The target is a bacterial DUF433 domain-containing protein: MLDWSSCTAVERDSKRLSGEWVFQGTRVPVSALFENLEDGAQTAQFLEWFPGVTDKQVRAVLEHAARSLGASQVA

The starting design is a 71-residue minibinder: SEEEERRRGMEEARRRIAELERMLEDPNISDSKRIGIRSALRMLDRFLKNPDDDVDVQVGDIRIRIHIPSQ

Structure prediction before any mutation:
Amino acid sequence: MLDWSSCTAVERDSKRLSGEWVFQGTRVPVSALFENLEDGAQTAQFLEWFPGVTDKQVRAVLEHAARSLGASQVA
Amino acid sequence: SEEEERRRGMEEARRRIAELERMLEDPNISDSKRIGIRSALRMLDRFLKNPDDDVDVQVGDIRIRIHIPSQ
Repeated sequence: MLDWSSCTAVERDSKRLSGEWVFQGTRVPVSALFENLEDGAQTAQFLEWFPGVTDKQVRAVLEHAARSLGASQVA
Repeated sequence: SEEEERRRGMEEARRRIAELERMLEDPNISDSKRIGIRSALRMLDRFLKNPDDDVDVQVGDIRIRIHIPSQ
């Protein structure tokens, strides 16, 4: 499981979505982005479907995931 | 009441699910729209499991908004 606590584009609330991480200021789970990408959608399409989510937030989430997977040298 | 609004929201979510499932039966919908409909279905299903969450998703010309007033 990726550690999202250092990603400022997302937040969570234990009372909502079973504590899943969501895009800040929305109820859209971060997992929805990845599910849509797995289905073959582009990020522009994702933004159209979830108008509360911004391009900056999507880019921040993708960057965080890539950094976490490729540079897990933090100690 | 909050309980009545939650019940109303769940009823609307079920109606929207049925509508979206019918749209998926059309073999001529674009791949993009099919993906968007599946995404909306996932959001509605999550709402039904935790009806304290809002739904705000748009698939083409269809905007689905279900809002539960704050407690």

The site on the target combines a hydrophobic patch, formed by Pro29, Trp49 and Phe50, with the acidic Glu20, Glu35 and Asp39 and the loop residues Leu17 and Arg27. The binder lays its second helix across this surface, while the following loop reaches Leu17 and Arg27 and a strand runs alongside Trp49. All structures and binding outcomes described here are computed, and none has been measured.

The first step changes the binder's Arg42 to Met, Asp53 to Glu and Val57 to Tyr. The variant ranks lower than the start, which remains the current lead. Originally, Arg42 forms salt bridges with target Glu35 and Asp39, Asp53 pairs with target Arg27, and Val57 rests on target Trp49 and Phe50. The variant cannot be placed reliably, so lost charge pairing and crowding by tyrosine are only possible explanations.

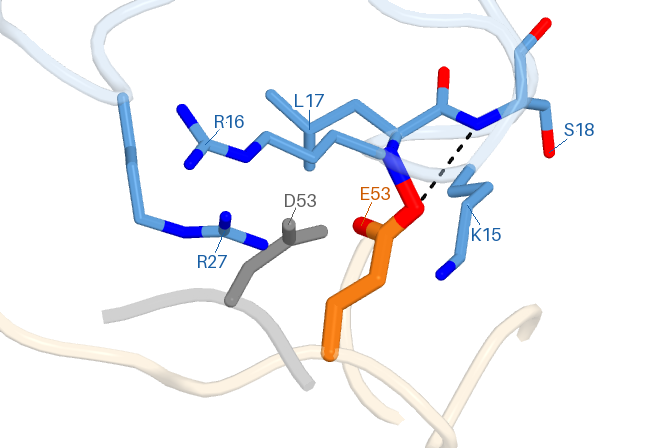
Asp53 to Glu near target Arg16, Leu17 and Arg27, with the old side chain in gray, the new one in orange and target residues in blue. These views use one predicted model apiece and draw its polar contacts as dashes; the text goes by what most predictions agree on, which may be fewer bonds.

Next come Ser32 to Thr, Met43 to Tyr and Arg63 to Ala, and this design ranks lower. Threonine preserves the hydrogen bond to target Gln45, and alanine gives up only a faint contact with target Pro51. Tyrosine hydrogen-bonds to the target's Arg27 backbone but loses methionine's packing against Phe50. Binder Val57 also slips off target Trp49, suggesting poorer coverage of the aromatic patch.

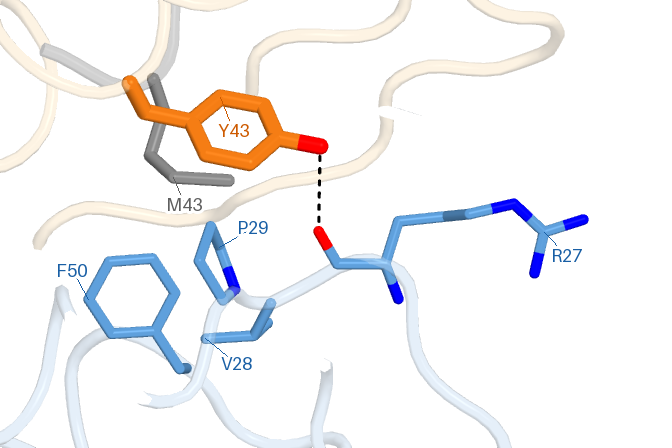
Met43 to Tyr beside target Arg27, Pro29 and Phe50.

Changing Asp53 to Ser alone makes binding more likely, by the model, and gives a new current lead. Serine stays against target Leu17 while giving up the hydrogen bond to its backbone and the salt bridge with target Arg27. The contacts do not explain the gain, though removing a charge from an aspartate-rich binder loop may ease repulsion.

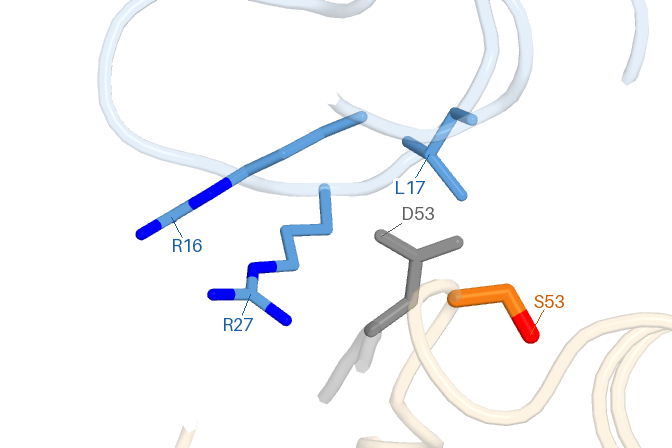
Asp53 to Ser with target Arg16, Leu17 and Arg27.

With Ile35 to Ala and Arg42 to Gln, the design ranks far lower. Isoleucine spans target Asp39, Gly40, Ala41 and Trp49, whereas alanine reaches only Trp49. Glutamine replaces the salt bridge to target Asp39 with a neutral hydrogen bond. Lost packing and lost charge could both contribute.

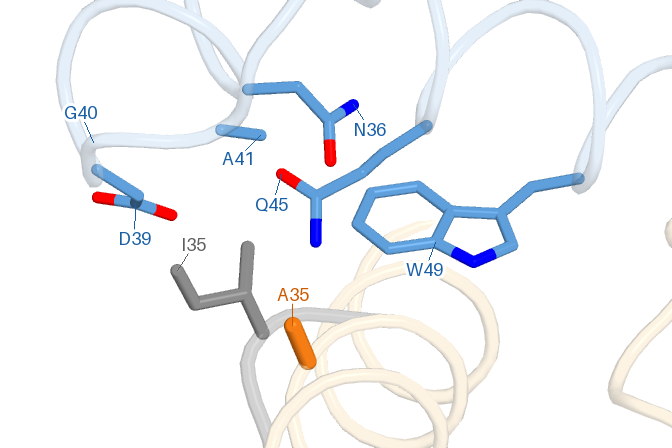
Ile35 to Ala among target Asp39, Gly40, Ala41 and Trp49.

The loop mutations Asp54 to Gly and Asp61 to Pro rank higher together, and both join the current lead. Glycine drops a salt bridge with target Arg27, and position 61 has no lasting target contact before or after. The benefit may lie in loop shape, since glycine allows unusual backbone angles and proline restricts motion, or in carrying less negative charge toward a partly acidic site.

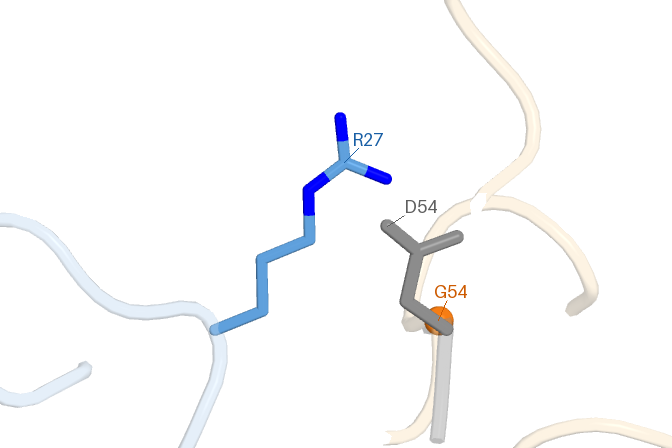
Asp54 to Gly next to target Arg27.

Arg42 to Trp, Met43 to Lys and Arg46 to Gln leave the design far less likely to bind, by the model. No dependable bound arrangement emerges. The mutations remove the arginines that pair with target Asp39 and Glu20, and put a charge where methionine covers target Pro29 and Phe50. Any of these could upset the helix's fit.

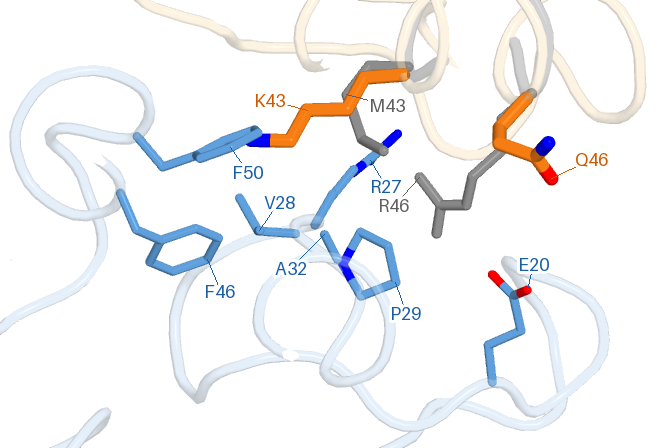
Arg46 to Gln and Met43 to Lys, overlaid on the earlier pose, near target Glu20, Pro29 and Phe50.

On its own, Gln58 to Lys leaves the ranking about the same and is not kept. Glutamine's packing against target Trp49 and Pro51 disappears, but the hydrogen bond to Trp49 survives. That bond joins backbone to backbone, which may explain why the side chain can vary.

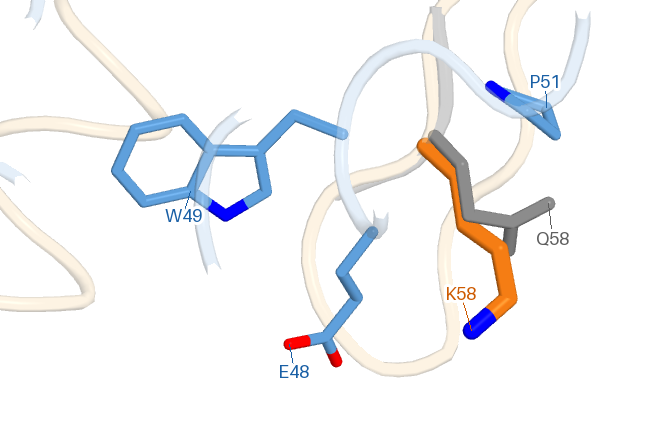
Gln58 to Lys alongside target Glu48, Trp49 and Pro51.

The following step pairs Asn50 to Asp with Gly60 to Pro and comes out roughly level, so the current lead stands. Aspartate settles against target Leu17 and hydrogen-bonds to its backbone, while proline grazes target Glu48. Extra contacts do not necessarily improve a prediction.

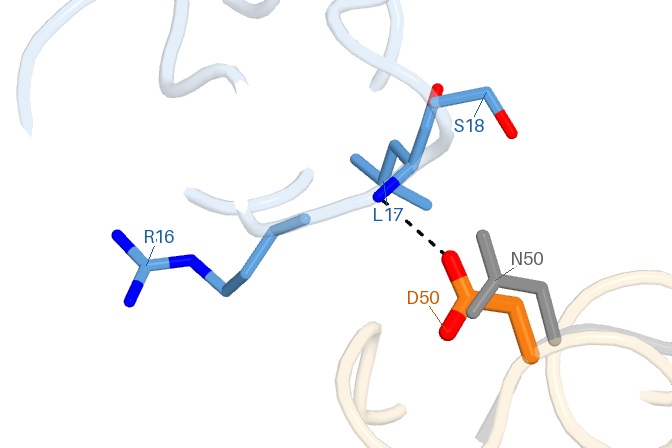
Asn50 to Asp by target Arg16, Leu17 and Ser18.

A variant with Ser32 to Leu and Met43 to Pro ranks far lower. Leucine trades the hydrogen bond to target Gln45 for packing against Gln45 and Trp49. Proline loses most of methionine's contact with target Pro29 and Phe50. It also lacks the backbone NH a helix relies on, so distortion could explain why binder Arg38 and Arg46 lose their salt bridges.

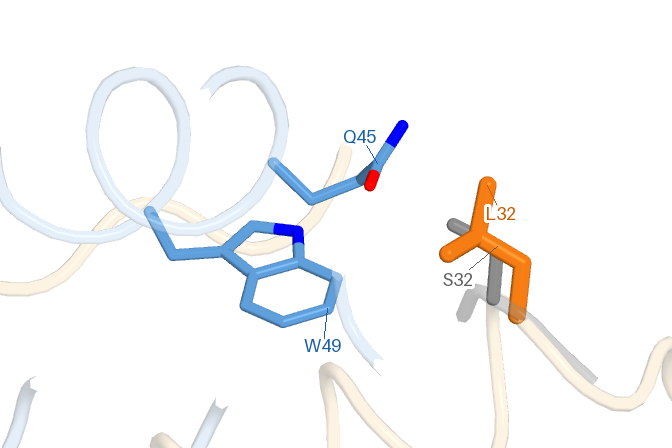
Ser32 to Leu with target Gln45 and Trp49.

Mutating His67 to Tyr makes little difference to the ranking, and histidine stays. The larger ring turns a glancing contact with target Arg27 into closer packing, apparently too peripheral to matter much.

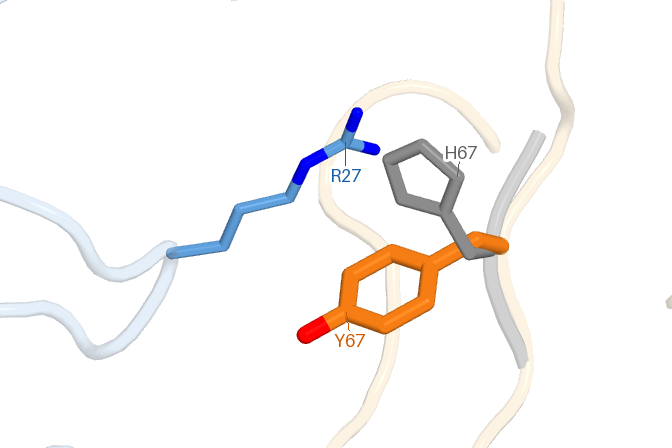
His67 to Tyr beside target Arg27.

When Arg46 to Asp is combined with Ser70 to Val, the model finds binding far less likely and cannot settle on a complex. In the current lead, Arg46 pairs with the target's Glu20, hydrogen-bonds to its Arg27 backbone and lies against its Pro29. A short, negative aspartate would probably lose that reach and repel Glu20. Ser70 has no consistent target contact here, making position 46 the likelier cause.

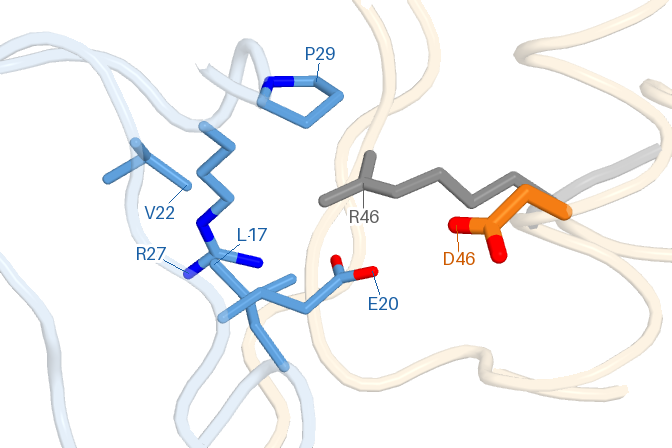
Arg46 to Asp, superimposed on the earlier pose, with target Glu20, Arg27 and Pro29.

Arg46 to Ala, Asn50 to Ile and Asp56 to Tyr together rank far lower, with the binder's placement uncertain. Beforehand, Asn50 only brushes target Leu17 and Ser18, and Asp56 only skims the aromatic patch. Alanine cannot supply arginine's charge or hydrogen bonding, though the bulky newcomers may also interfere.

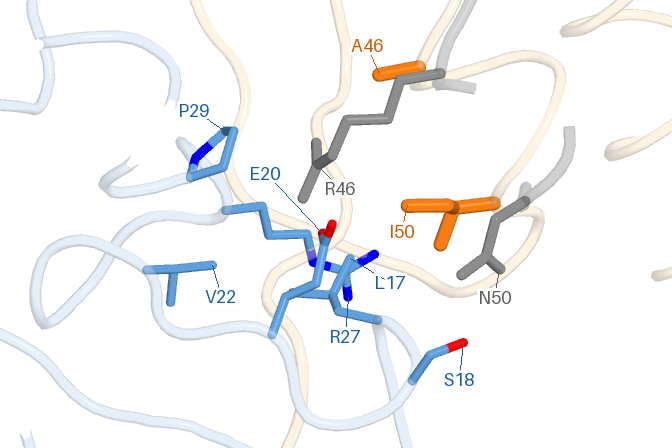
Arg46 to Ala and Asn50 to Ile, overlaid on the earlier pose, near target Leu17, Glu20 and Arg27.

Introducing Gly36 to Phe and Ser39 to Tyr makes the design much less likely to bind, by the model. The original small residues face the target, with glycine close to its Trp49 and serine hydrogen-bonded to its Asn36. Aromatic rings may not fit in that gap, although there is no trustworthy complex to confirm it.

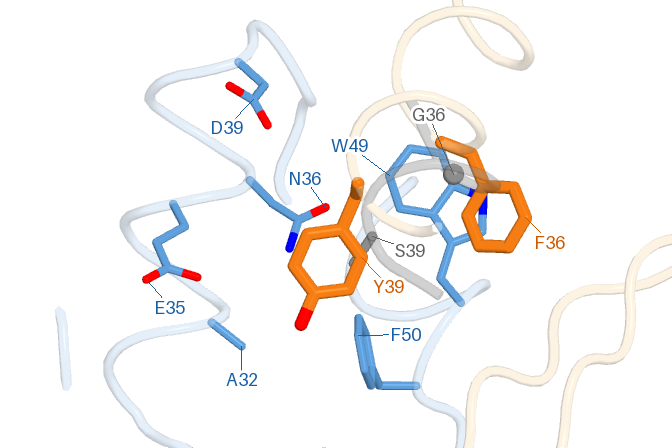
Ser39 to Tyr and Gly36 to Phe among target Asn36, Trp49 and Phe50.

Ser32 to Pro, Gln58 to Lys and Gly60 to Pro rank higher as a set, and all enter the current lead. Pro32 gives up the hydrogen bond to target Gln45, but sits near the start of the helix, where proline is usually comfortable. Lys58 retains the backbone bond to target Trp49, Pro60 rests against target Glu48, and binder Ser39 gains packing with Trp49. The mutations at 58 and 60 appeared earlier without a gain, so either Pro32 or the combination may be responsible.

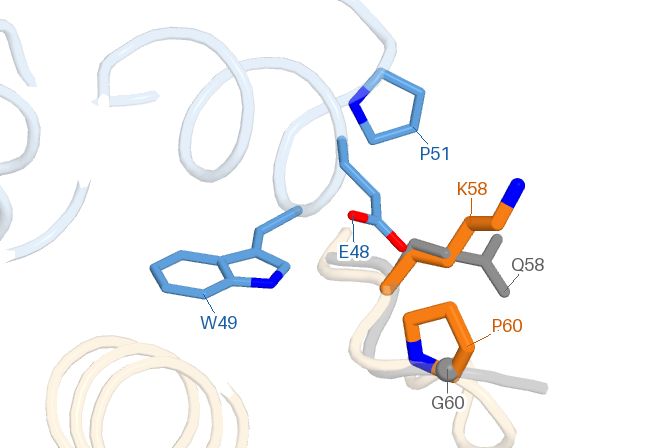
Gln58 to Lys and Gly60 to Pro along target Glu48, Trp49 and Pro51.

After Met23 to Leu and Leu44 to Ala, the design ranks far lower. Neither position holds a target contact in either form, yet binder Arg46 loses its bond to the target's Arg27 backbone, gaining target Ser31 and Glu35 as partners, and binder Pro60 leaves target Glu48. Altered packing inside the binder may be shifting its binding face.

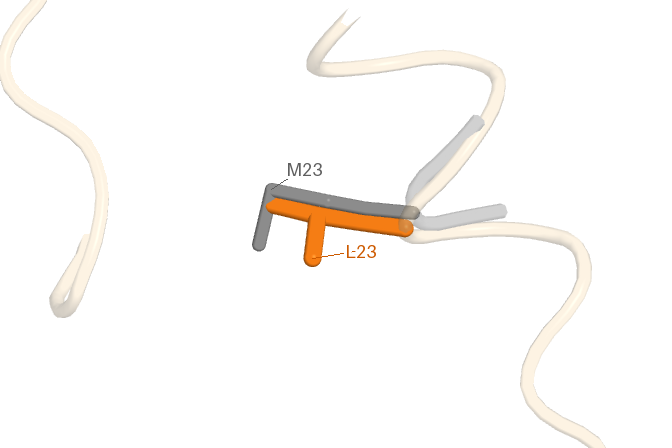
Met23 to Leu, with no target residue near enough to draw.

The combination of Glu2 to Gln, Leu41 to Ile and Asn50 to Asp ranks lower. Only Asp50 engages the target, at Leu17, as it did in the earlier neutral step. Elsewhere, binder Ser39 loses target Trp49 and binder Arg46 loses its bond to the target's Arg27 backbone. Isoleucine suits helices less well than leucine and might disturb this face, but its effect is not isolated.

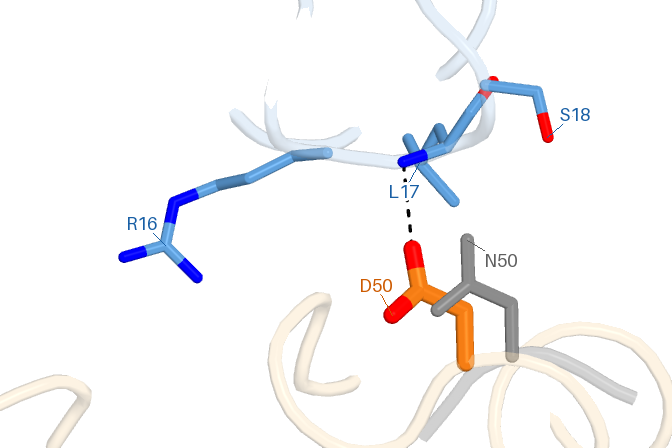
Asn50 to Asp near target Arg16, Leu17 and Ser18.

With Arg46 to Thr, Lys58 to Gln and Arg63 to Met, predicted binding becomes far less likely. Threonine touches target Leu17 but loses arginine's hold on target Glu20, Arg27 and Pro29. Gln58 regains packing with target Trp49 and Pro51, and Met63 sheds only a marginal contact, so suspicion again falls on position 46.

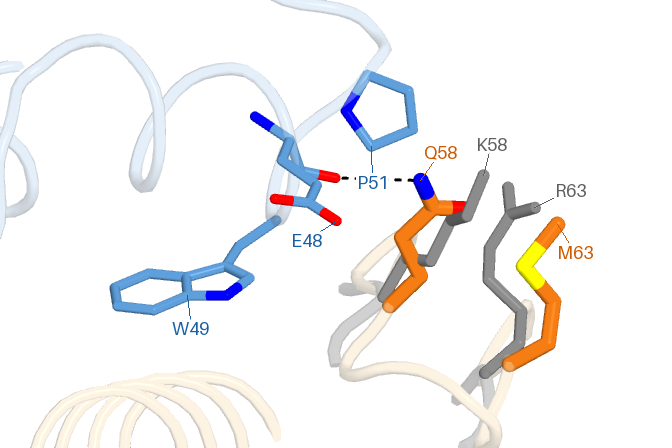
Lys58 to Gln and Arg63 to Met with target Glu48, Trp49 and Pro51.

The best design overall carries Ser32 to Pro, Asp53 to Ser, Asp54 to Gly, Gln58 to Lys, Gly60 to Pro and Asp61 to Pro. It ranks far higher than the start, and its interface is confidently predicted.

Its sequence is: SEEEERRRGMEEARRRIAELERMLEDPNISDPKRIGIRSALRMLDRFLKNPDSGVDVKVPPIRIRIHIPSQ

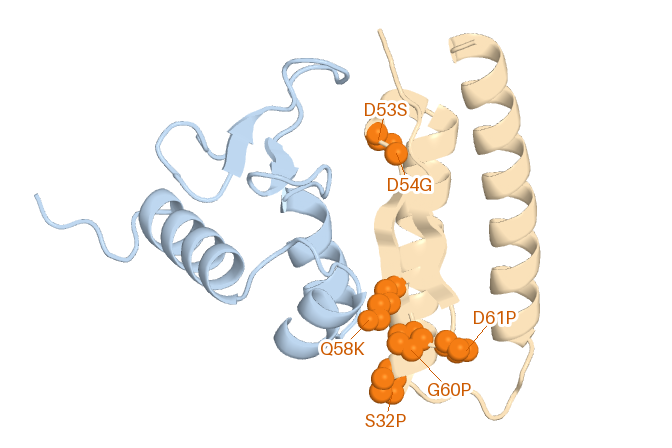
The final complex, with the target in pale blue, the binder in pale orange and side chains that differ from the start as orange spheres.

For this target, the predictions favor a helix that offers both positive charge and hydrophobic packing. Binder Arg38 pairs with target Asp39, Arg42 with target Glu35 and Asp39, and Arg46 with target Glu20. Every design lacking Arg46 ranks far lower, although each carries other mutations too. Between the charges, binder Ile35 covers target Trp49, Met43 covers target Pro29 and Phe50, and small residues at 36 and 39 appear to let the helix sit close.

Beside the helix, the favored binder has a strand with compact hydrophobic residues, Val57 and Val59, against target Trp49, plus a backbone hydrogen bond from position 58. Its loops fare better with fewer aspartates, though binder Asp52 remains and makes a backbone hydrogen bond with target Arg27. Prolines are accommodated at the helix start and in the turn after the strand. The predictions argue against replacing the interface arginines, putting bulky rings or a mid-helix proline on the binding face, and trimming hydrophobic residues that may support the binder's own fold.